Q: The target is the putative aromatic acid exporter C-terminal domain-containing protein from Streptococcus.

Target sequence: MLIDLESEVESAIKLVYKEQHNQLFNLTNYQVHYFEMRRNQNNLLKQMTPKLEKLNLKSKESKLLGELFHETGHQLSEKNSGKSLIDQIEELLETYRSRELPKTREEFEQRALLYQLLHELERFIELKVDFYGYYFESE

Starting minibinder sequence: SKSDIVKKAKAKFDVFMDKNFKSPEEQFKIILKELEKAIEKGDKKKVKKAKKKLKKLLKKAEKITFKLLAILLILFEALIDDDED

Structure prediction before any mutation:
């Protein structure tokens, strides 16, 4: 009977220790992924800077891209947003895919820069959406 | 000029990135190690302290992203106004 009690106490201590370790592991995992998400976002922004310097597009496309970036900044800390922006970017990319081919080398190069920036911005937003989707979908 | 604005914003972006991101990553690794050791020892006070440090560091990482994005938005303002305004 004393041996059974000591075994039960030892098992209870191991369960408490295992639960504390699992809880802290889950918190550590969240924090690691959060930091990696922001690091990847920052690297994407760095990749955009030389493309932005070369961009001299007309007004309409540049304005749309600027508005997308502005709203992305507005939503940066929001946990349940971004999918509508991704849909808007995908619609804009499809619009470019259905247009006439560029008529000049300059037009081709400018469209390529804009296309690359849109993909990088989409990836930027996806990093946040994917992070919060993973950690908050368990409802 | 608007070209000057773009060049200044990119330079500010690069300086800010170089100064502010490398040190937080090193601090992050240190805090994770402190947290792992505190868990192994069952030291609840040190666990709580390490979690608080980690929370502050993640807020700093978020603020860095906000600042980088704000600098990029200055670039976009220059681009929008540069073409046929």
């Amino acid at each position: 009977m004393l041996i059974d009690l000591e075994s039960e106490v030892e098992s209870a201590i191991k369960l408490v220790y295992k639960e504390q370790h699992n809880q802290l592991f889950n918190l550590t995992n969240y924090q690691v992924h959060y930091f990696e998400m922001r690091r990847n976002q920052n690297n994407l922004l760095k990749q955009m800077t030389p493309k932005l310097e070369k961009l001299n597009l007309k007004s309409k496309e540049s304005k749309l891209l600027g508005e997308l970036f502005h709203e992305t900044g507005h939503q940066l800390s929001e946990k349940n947003s971004g999918k509508s922006l991704i849909d808007q970017i995908e619609e804009l990319l499809e619009t470019y895919r259905s247009r006439e081919l560029p008529k000049t080398r300059e037009e081709f190069e400018q469209r390529a820069l804009l296309y690359q920036l849109l993909h990088e911005l989409e990836r930027f937003i996806e990093l946040k959406v994917d992070f919060y989707g993973y950690y908050f979908e368990s409802e | 000029s608007k070209s000057d604005i773009v060049k200044k914003a990119k330079a500010k972006f690069d300086v800010f990135m170089d100064k502010n991101f490398k040190s937080p990553e090193e601090q992050f690794k240190i805090i994770l190690k402190e947290l792992e050791k505190a868990i192994e020892k069952g030291d609840k006070k040190k666990v709580k302290k390490a979690k608080k440090k980690l929370k502050k560091l993640l807020k700093k990482a978020e603020k860095i992203t906000f600042k980088l994005l704000a600098i990029l938005l200055i670039l976009f303002e220059a681009l929008i106004d540069d073409d046929e305004d």

A: All structures and binding outcomes here are computed, not measured.

Q: Binder Thr65 hydrogen-bonds to target Asn42 and packs against Leu76 and Phe124, while binder Asp83 rests on target Lys58. Would you expect p.Thr65Ser/p.Asp83Arg to destabilise the complex?

A: Yes, the complex is predicted to be destabilised, and no reliable pose emerges. Serine lacks threonine's methyl group, and arginine puts positive charge near a target lysine. Either could be responsible.

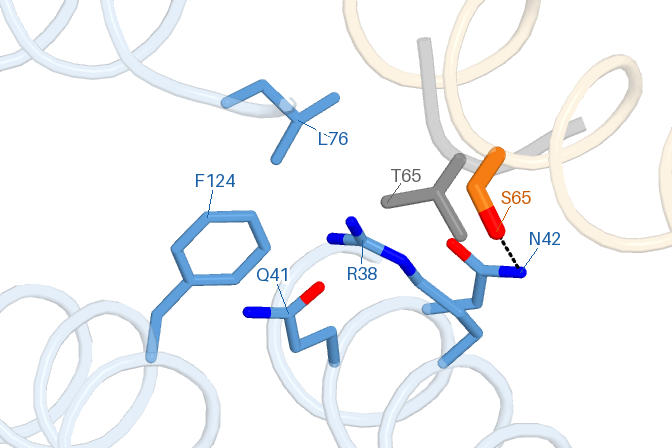
The p.Thr65Ser site with target Arg38, Asn42, Leu76 and Phe124; in close-ups, the old side chain is gray, the new one orange and target residues blue. Dashes in these pictures mark polar contacts in a single prediction; some don't hold up in repeat predictions, and the text doesn't count them.

Q: Binder Leu79 lies against target Leu52. Does p.Leu79Met improve predicted binding, or is it a liability?

A: Neither; it is predicted to be neutral, so the starting design remains the current lead. Methionine only grazes target Leu55, suggesting that the Leu52 contact contributes little here.

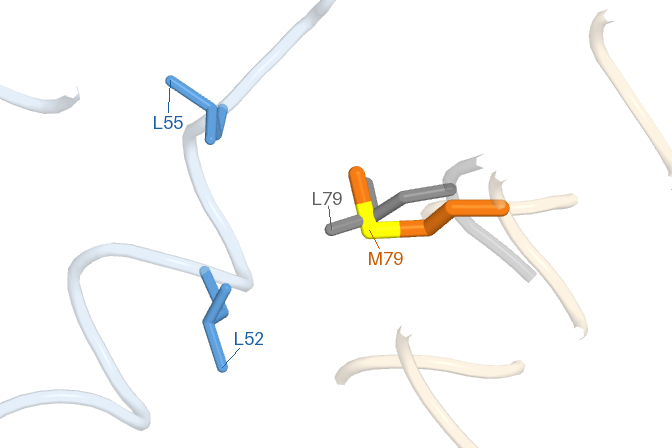
The p.Leu79Met site with target Leu52 and Leu55.

Q: Binder Leu69 packs against target Leu45. Should p.Leu69Asn be considered a downgrade from the current lead?

A: Yes, a predicted downgrade, and the candidate cannot be placed with confidence. A polar amide is probably a poor match for this hydrophobic patch.

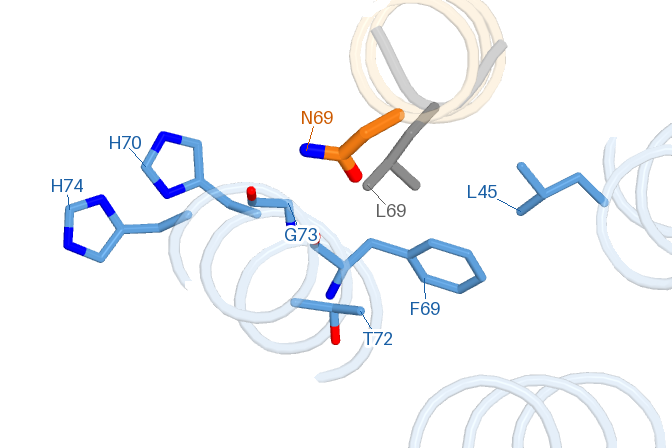
The p.Leu69Asn substitution laid onto the earlier pose, with target Leu45, Phe69, Thr72 and Gly73.

Q: Binder Leu68 sits against target Asn42. Is p.Leu68Val predicted to make the binder bind better?

A: No, it is expected to bind worse, and its pose is uncertain. Valine is shorter and branches next to the backbone, which may cost both reach and helix stability.

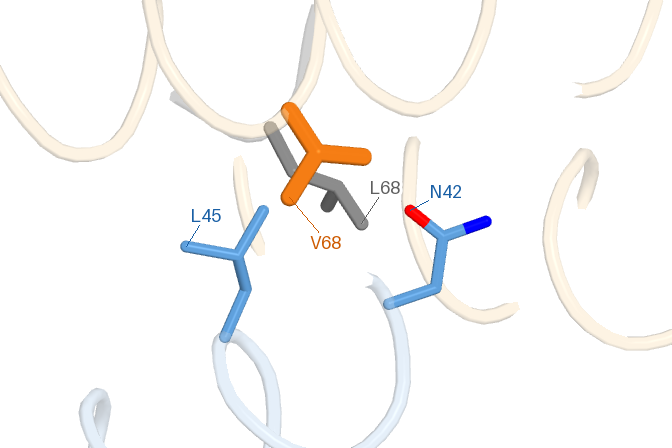
The p.Leu68Val site with target Asn42 and Leu45.

Q: Binder Glu25 packs on target Phe35 and forms a salt bridge with Arg39; binder Ile64 just brushes target Asn42. Would p.Glu25Asp/p.Ile64Lys be expected to bind less well than the current lead?

A: Yes, weaker binding is predicted, with no dependable pose. Aspartate may be too short for the salt bridge, or lysine may be unwelcome near the target's arginines; the effects cannot be separated.

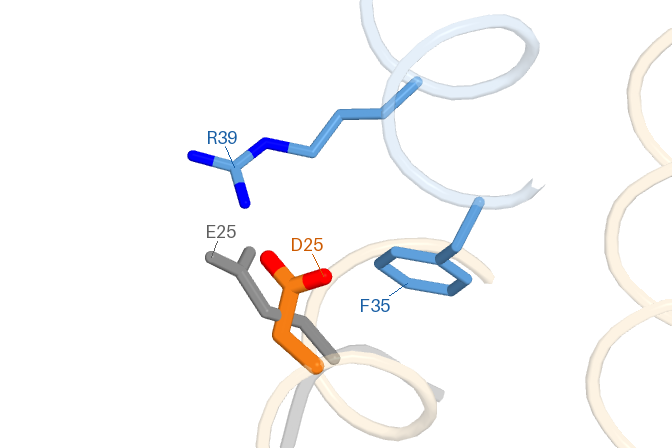
The p.Glu25Asp site with target Phe35 and Arg39.

Q: Binder Ile80 packs against target Lys63. Is p.Ile80Ala likely to gain or lose predicted affinity?

A: It is predicted to gain affinity and becomes the current lead. Ala80 lies against target Ser62 and Lys63, and its backbone hydrogen-bonds to Ser59. Binder Leu73 also reaches target Gly66, so removing bulk seems to let the helix settle closer.

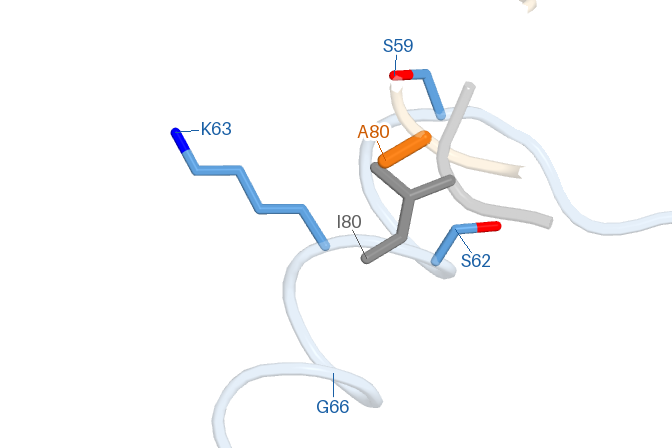
The p.Ile80Ala site with target Ser59, Ser62, Lys63 and Gly66.

Q: Binder Leu32 touches target Thr28, and binder Thr65 still engages target Asn42, Leu76 and Phe124. Would you expect p.Leu32Lys/p.Thr65Ala to destabilise the complex?

A: Yes, it is likely to be severely destabilised, and the modelling finds no convincing pose. Alanine cannot make threonine's side-chain hydrogen bond, and lysine puts charge at a hydrophobic contact. Both candidates that replace Thr65 fare badly, but each carries another substitution, so its importance remains an inference.

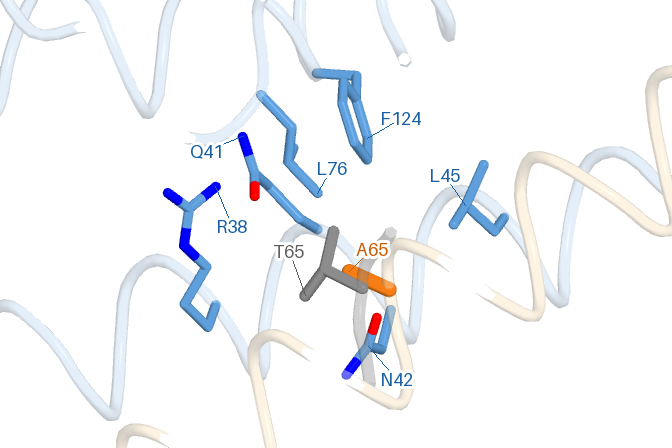
The p.Thr65Ala site with target Arg38, Asn42, Leu76 and Phe124.

Q: Binder Lys44 has no steady target contact, while binder Leu69 now packs against target Leu45, Phe69, Leu76 and Phe124. Does p.Lys44Phe/p.Leu69Phe improve modelled binding, or is it a liability?

A: It improves predicted binding, and both substitutions carry forward. Binder Phe69 keeps leucine's partners and adds target Thr72 and Gly73, whereas Phe44 only skims target Gln20. Contacts shift elsewhere too: binder Glu62 trades a hydrogen bond to target Ser77 for a salt bridge with Arg38. Better filling of the hydrophobic pocket is plausible, though neither substitution is tested alone.

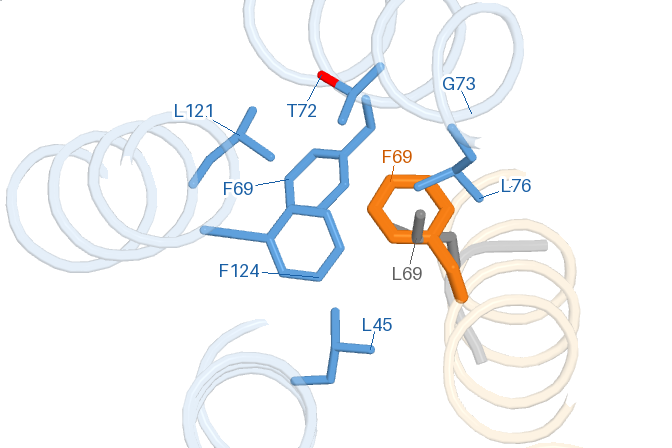
The p.Leu69Phe site with target Leu45, Phe69, Thr72, Gly73, Leu76 and Phe124.

Q: Binder Phe13 covers target Leu45, Lys46 and Thr49. Is p.Phe13Ile a downgrade from the current lead?

A: Yes, the predictions make it a downgrade. Isoleucine retains only Lys46. A new salt bridge from binder Asp14 to that lysine apparently cannot make up for the ring's broad coverage.

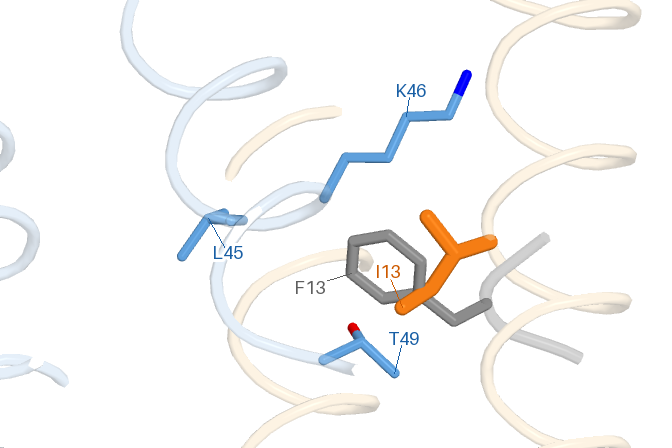
The p.Phe13Ile site with target Leu45, Lys46 and Thr49.

Q: Binder Leu35 rests on target Leu24. Is p.Leu35Asn expected to make the binder bind better?

A: No, computed binding stays about the same, and the current lead keeps leucine. Asparagine still touches Leu24, so this spot seems to tolerate a polar side chain of similar size.

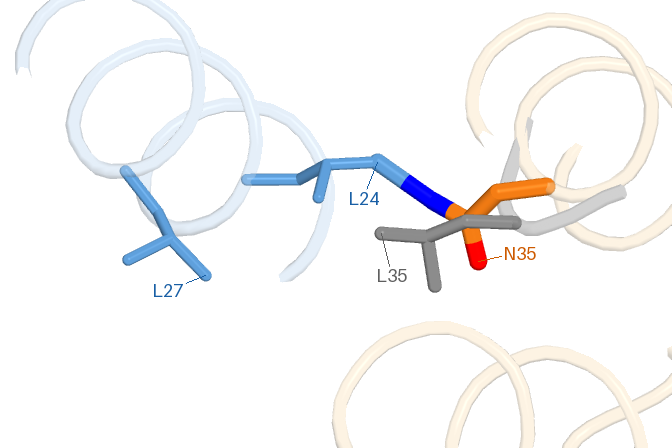
The p.Leu35Asn site with target Leu24 and Leu27.

Q: Returning to binder Phe13, over target Leu45, Lys46 and Thr49, would p.Phe13Leu be predicted to bind less well?

A: Yes, weaker binding is expected. Leucine reaches only Thr49. It and isoleucine each keep a different fragment of the contact, suggesting that hydrophobicity is insufficient without the ring's breadth.

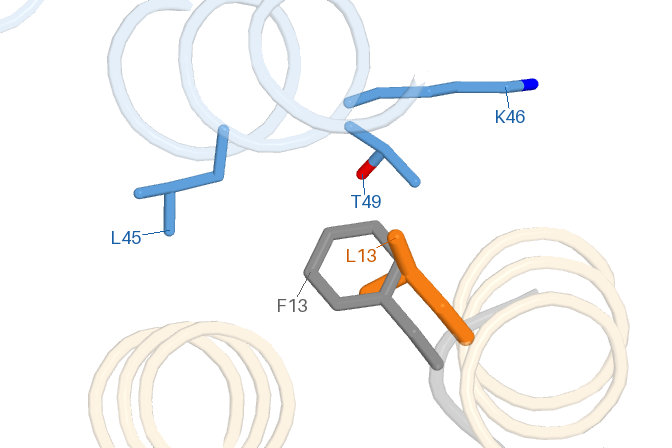
The p.Phe13Leu site with target Leu45, Lys46 and Thr49.

Q: Binder Leu68 still packs on target Asn42. Assess whether p.Leu68Thr is likely to gain or lose predicted affinity.

A: It is predicted to lose affinity. Threonine touches target Leu45 instead of Asn42, and gains elsewhere, including a hydrogen bond from binder Glu62 to target Tyr34, do not compensate. Like valine, threonine is short and beta-branched, so leucine's reach or its suitability for a helix probably matters.

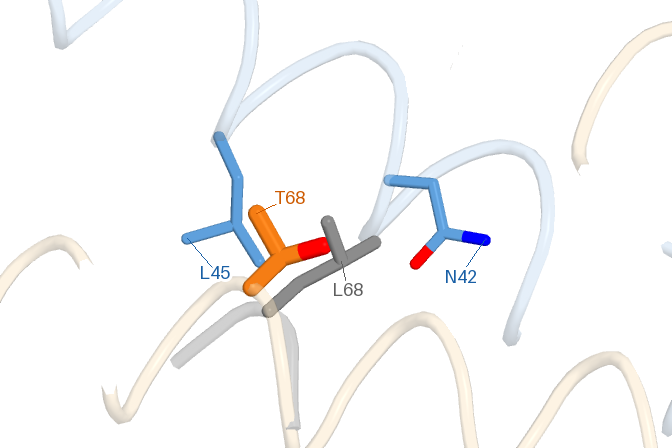
The p.Leu68Thr site with target Asn42 and Leu45.

Q: Binder Met17 lies against target Asn42 and Lys46, and binder Glu36 hardly meets target Leu24. Would you expect p.Met17Phe/p.Glu36Arg to destabilise the complex?

A: No, the complex is likely stabilised, making this candidate the current lead. Phe17 keeps methionine's partners, and Arg36 makes no lasting target contact. Binder Asp14 gains a salt bridge with target Lys46 and binder Glu25 packs on target Arg39, while binder Phe21 leaves target Asn43. The rigid ring may help seat the first helix, but the credit belongs to the pair.

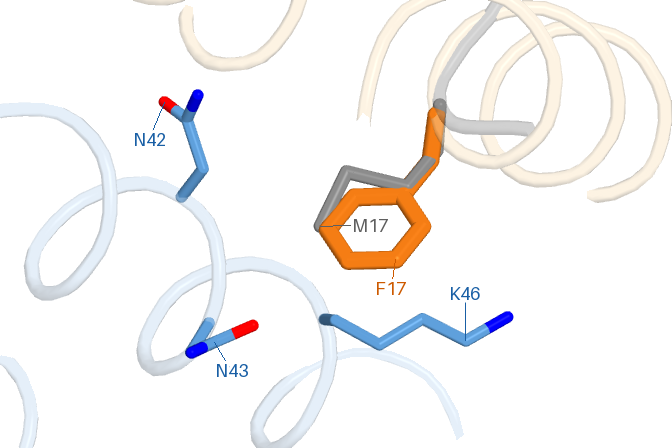
The p.Met17Phe site with target Asn42, Asn43 and Lys46.

Q: In the current lead, binder Asp83 has no persistent target contact. Does p.Asp83Gln improve computed binding, or is it a liability?

A: It improves modelled binding and is kept. Gln83 hydrogen-bonds to the backbone of target Leu55 and Leu57 and packs on Leu57, while its own backbone bonds to target Lys58. Glutamine is longer than aspartate and can donate hydrogen bonds, which probably suits this loop's available backbone. Arginine appeared here only alongside p.Thr65Ser, so it offers no clean comparison.

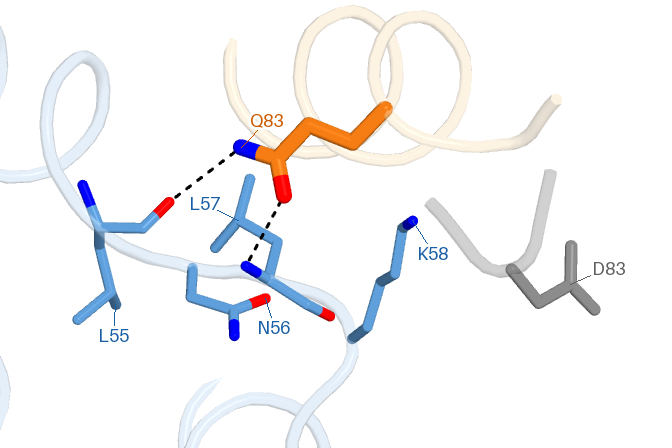
The p.Asp83Gln site, with the old binder laid onto the new pose, beside target Leu55, Asn56, Leu57 and Lys58.

Q: Binder Leu58 packs on target Gln31, Tyr34 and Phe35. Binder Phe76 contacts target Leu52, Leu57, Leu65, Gly66 and Phe69, and binder Asp85 has no steady partner. Should p.Leu58Asn/p.Phe76Tyr/p.Asp85Asn be considered a downgrade?

A: No, it is a predicted upgrade, and all three carry forward. Asn58 still packs on Tyr34 and Phe35, and hydrogen-bonds to Gln31 and to the backbone of Gln31 and Phe35. Tyr76 keeps only Leu57 and Gly66 but adds a hydrogen bond to the backbone of target Ser62. Asn85 stays unengaged. Well-placed polar groups may outweigh the lost hydrophobic packing, though no substitution can be singled out.

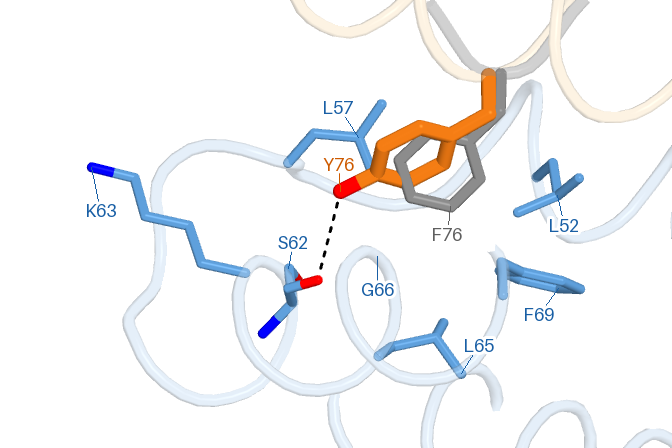
The p.Phe76Tyr site with target Leu52, Leu57, Ser62, Leu65, Gly66 and Phe69.

Q: Binder Leu32 now rests on target Val32. Is p.Leu32Pro expected to make the binder bind better?

A: No, it is predicted to bind worse. Proline makes no steady target contact, and binder Lys51 loses its hydrogen bond to the backbone of target Leu27. Proline lacks the backbone hydrogen a helix needs, so distortion may add to the loss of leucine's packing.

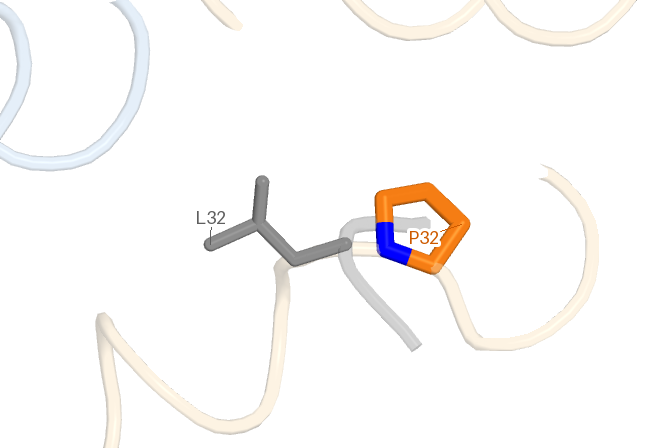
The p.Leu32Pro site, with the old binder laid onto the new pose and no target residue close enough to draw.

Q: Binder Asp14 forms a salt bridge with target Lys46, and binder Phe69 nestles among target Leu45, Phe69, Thr72, Gly73, Leu76 and Phe124. Would p.Asp14Glu/p.Phe69Lys be expected to bind less well?

A: Yes, much weaker binding is predicted. Glu14 loses the salt bridge, and Lys69 touches only Leu76. The pose shifts, pulling binder Lys10 off target Thr49 and Glu53, and binder Phe17 off target Asn42. Charge in the hydrophobic pocket is a likely cause, consistent with the earlier asparagine result, but Glu14 may contribute.

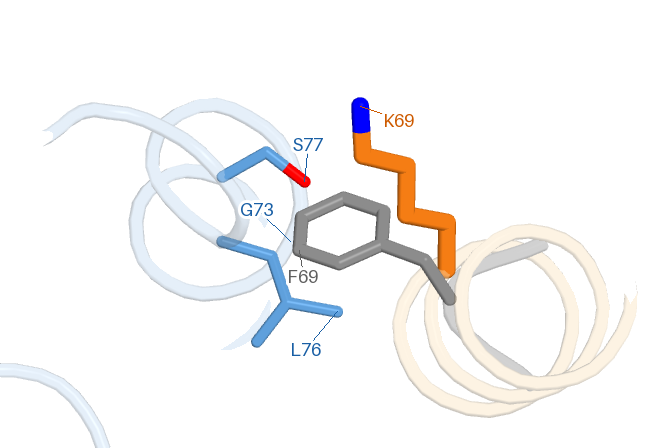
The p.Phe69Lys site, with the old binder laid onto the new pose, beside target Gly73, Leu76 and Ser77.

Q: Which design is best overall?

A: The one carrying p.Met17Phe/p.Glu36Arg/p.Lys44Phe/p.Leu58Asn/p.Leu69Phe/p.Phe76Tyr/p.Ile80Ala/p.Asp83Gln/p.Asp85Asn. It is predicted to bind far better than the starting design, with a confidently modelled interface.

Final sequence: SKSDIVKKAKAKFDVFFDKNFKSPEEQFKIILKELRKAIEKGDFKKVKKAKKKLKKLNKKAEKITFKLFAILLILYEALADDQEN

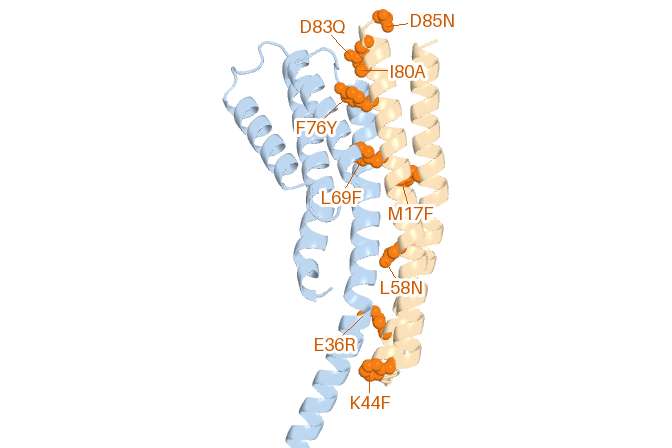
The final complex, with the target pale blue, the binder pale orange and side chains that differ from the start as orange spheres.

Q: What does this target want from a binder?

A: The predictions favor a large hydrophobic residue at binder position 69, filling the pocket around target Leu45, Phe69, Leu76 and Phe124, and a broad aromatic ring at binder 13, spanning target Leu45 to Thr49. Around target Asn42, they favor leucine at binder 68 and, less certainly, threonine at 65 and phenylalanine at 17. Near the target loop, they favor a small residue at binder 80 and glutamine at 83 to engage the backbone.

Binder Asn58 and Tyr76 add hydrogen bonds and Phe44 ends up against target Gln20, Leu24 and Leu27, though each is supported only in combination. Binder Asp14, Glu25 and Glu62 pair with target Lys46, Arg39 and Arg38, respectively. Binder positions 35 and 79 tolerate the substitutions tried.

The predictions argue against polar or charged side chains at binder 69, smaller aliphatic ones at 13, short beta-branched ones at 68, and proline within the helix at 32.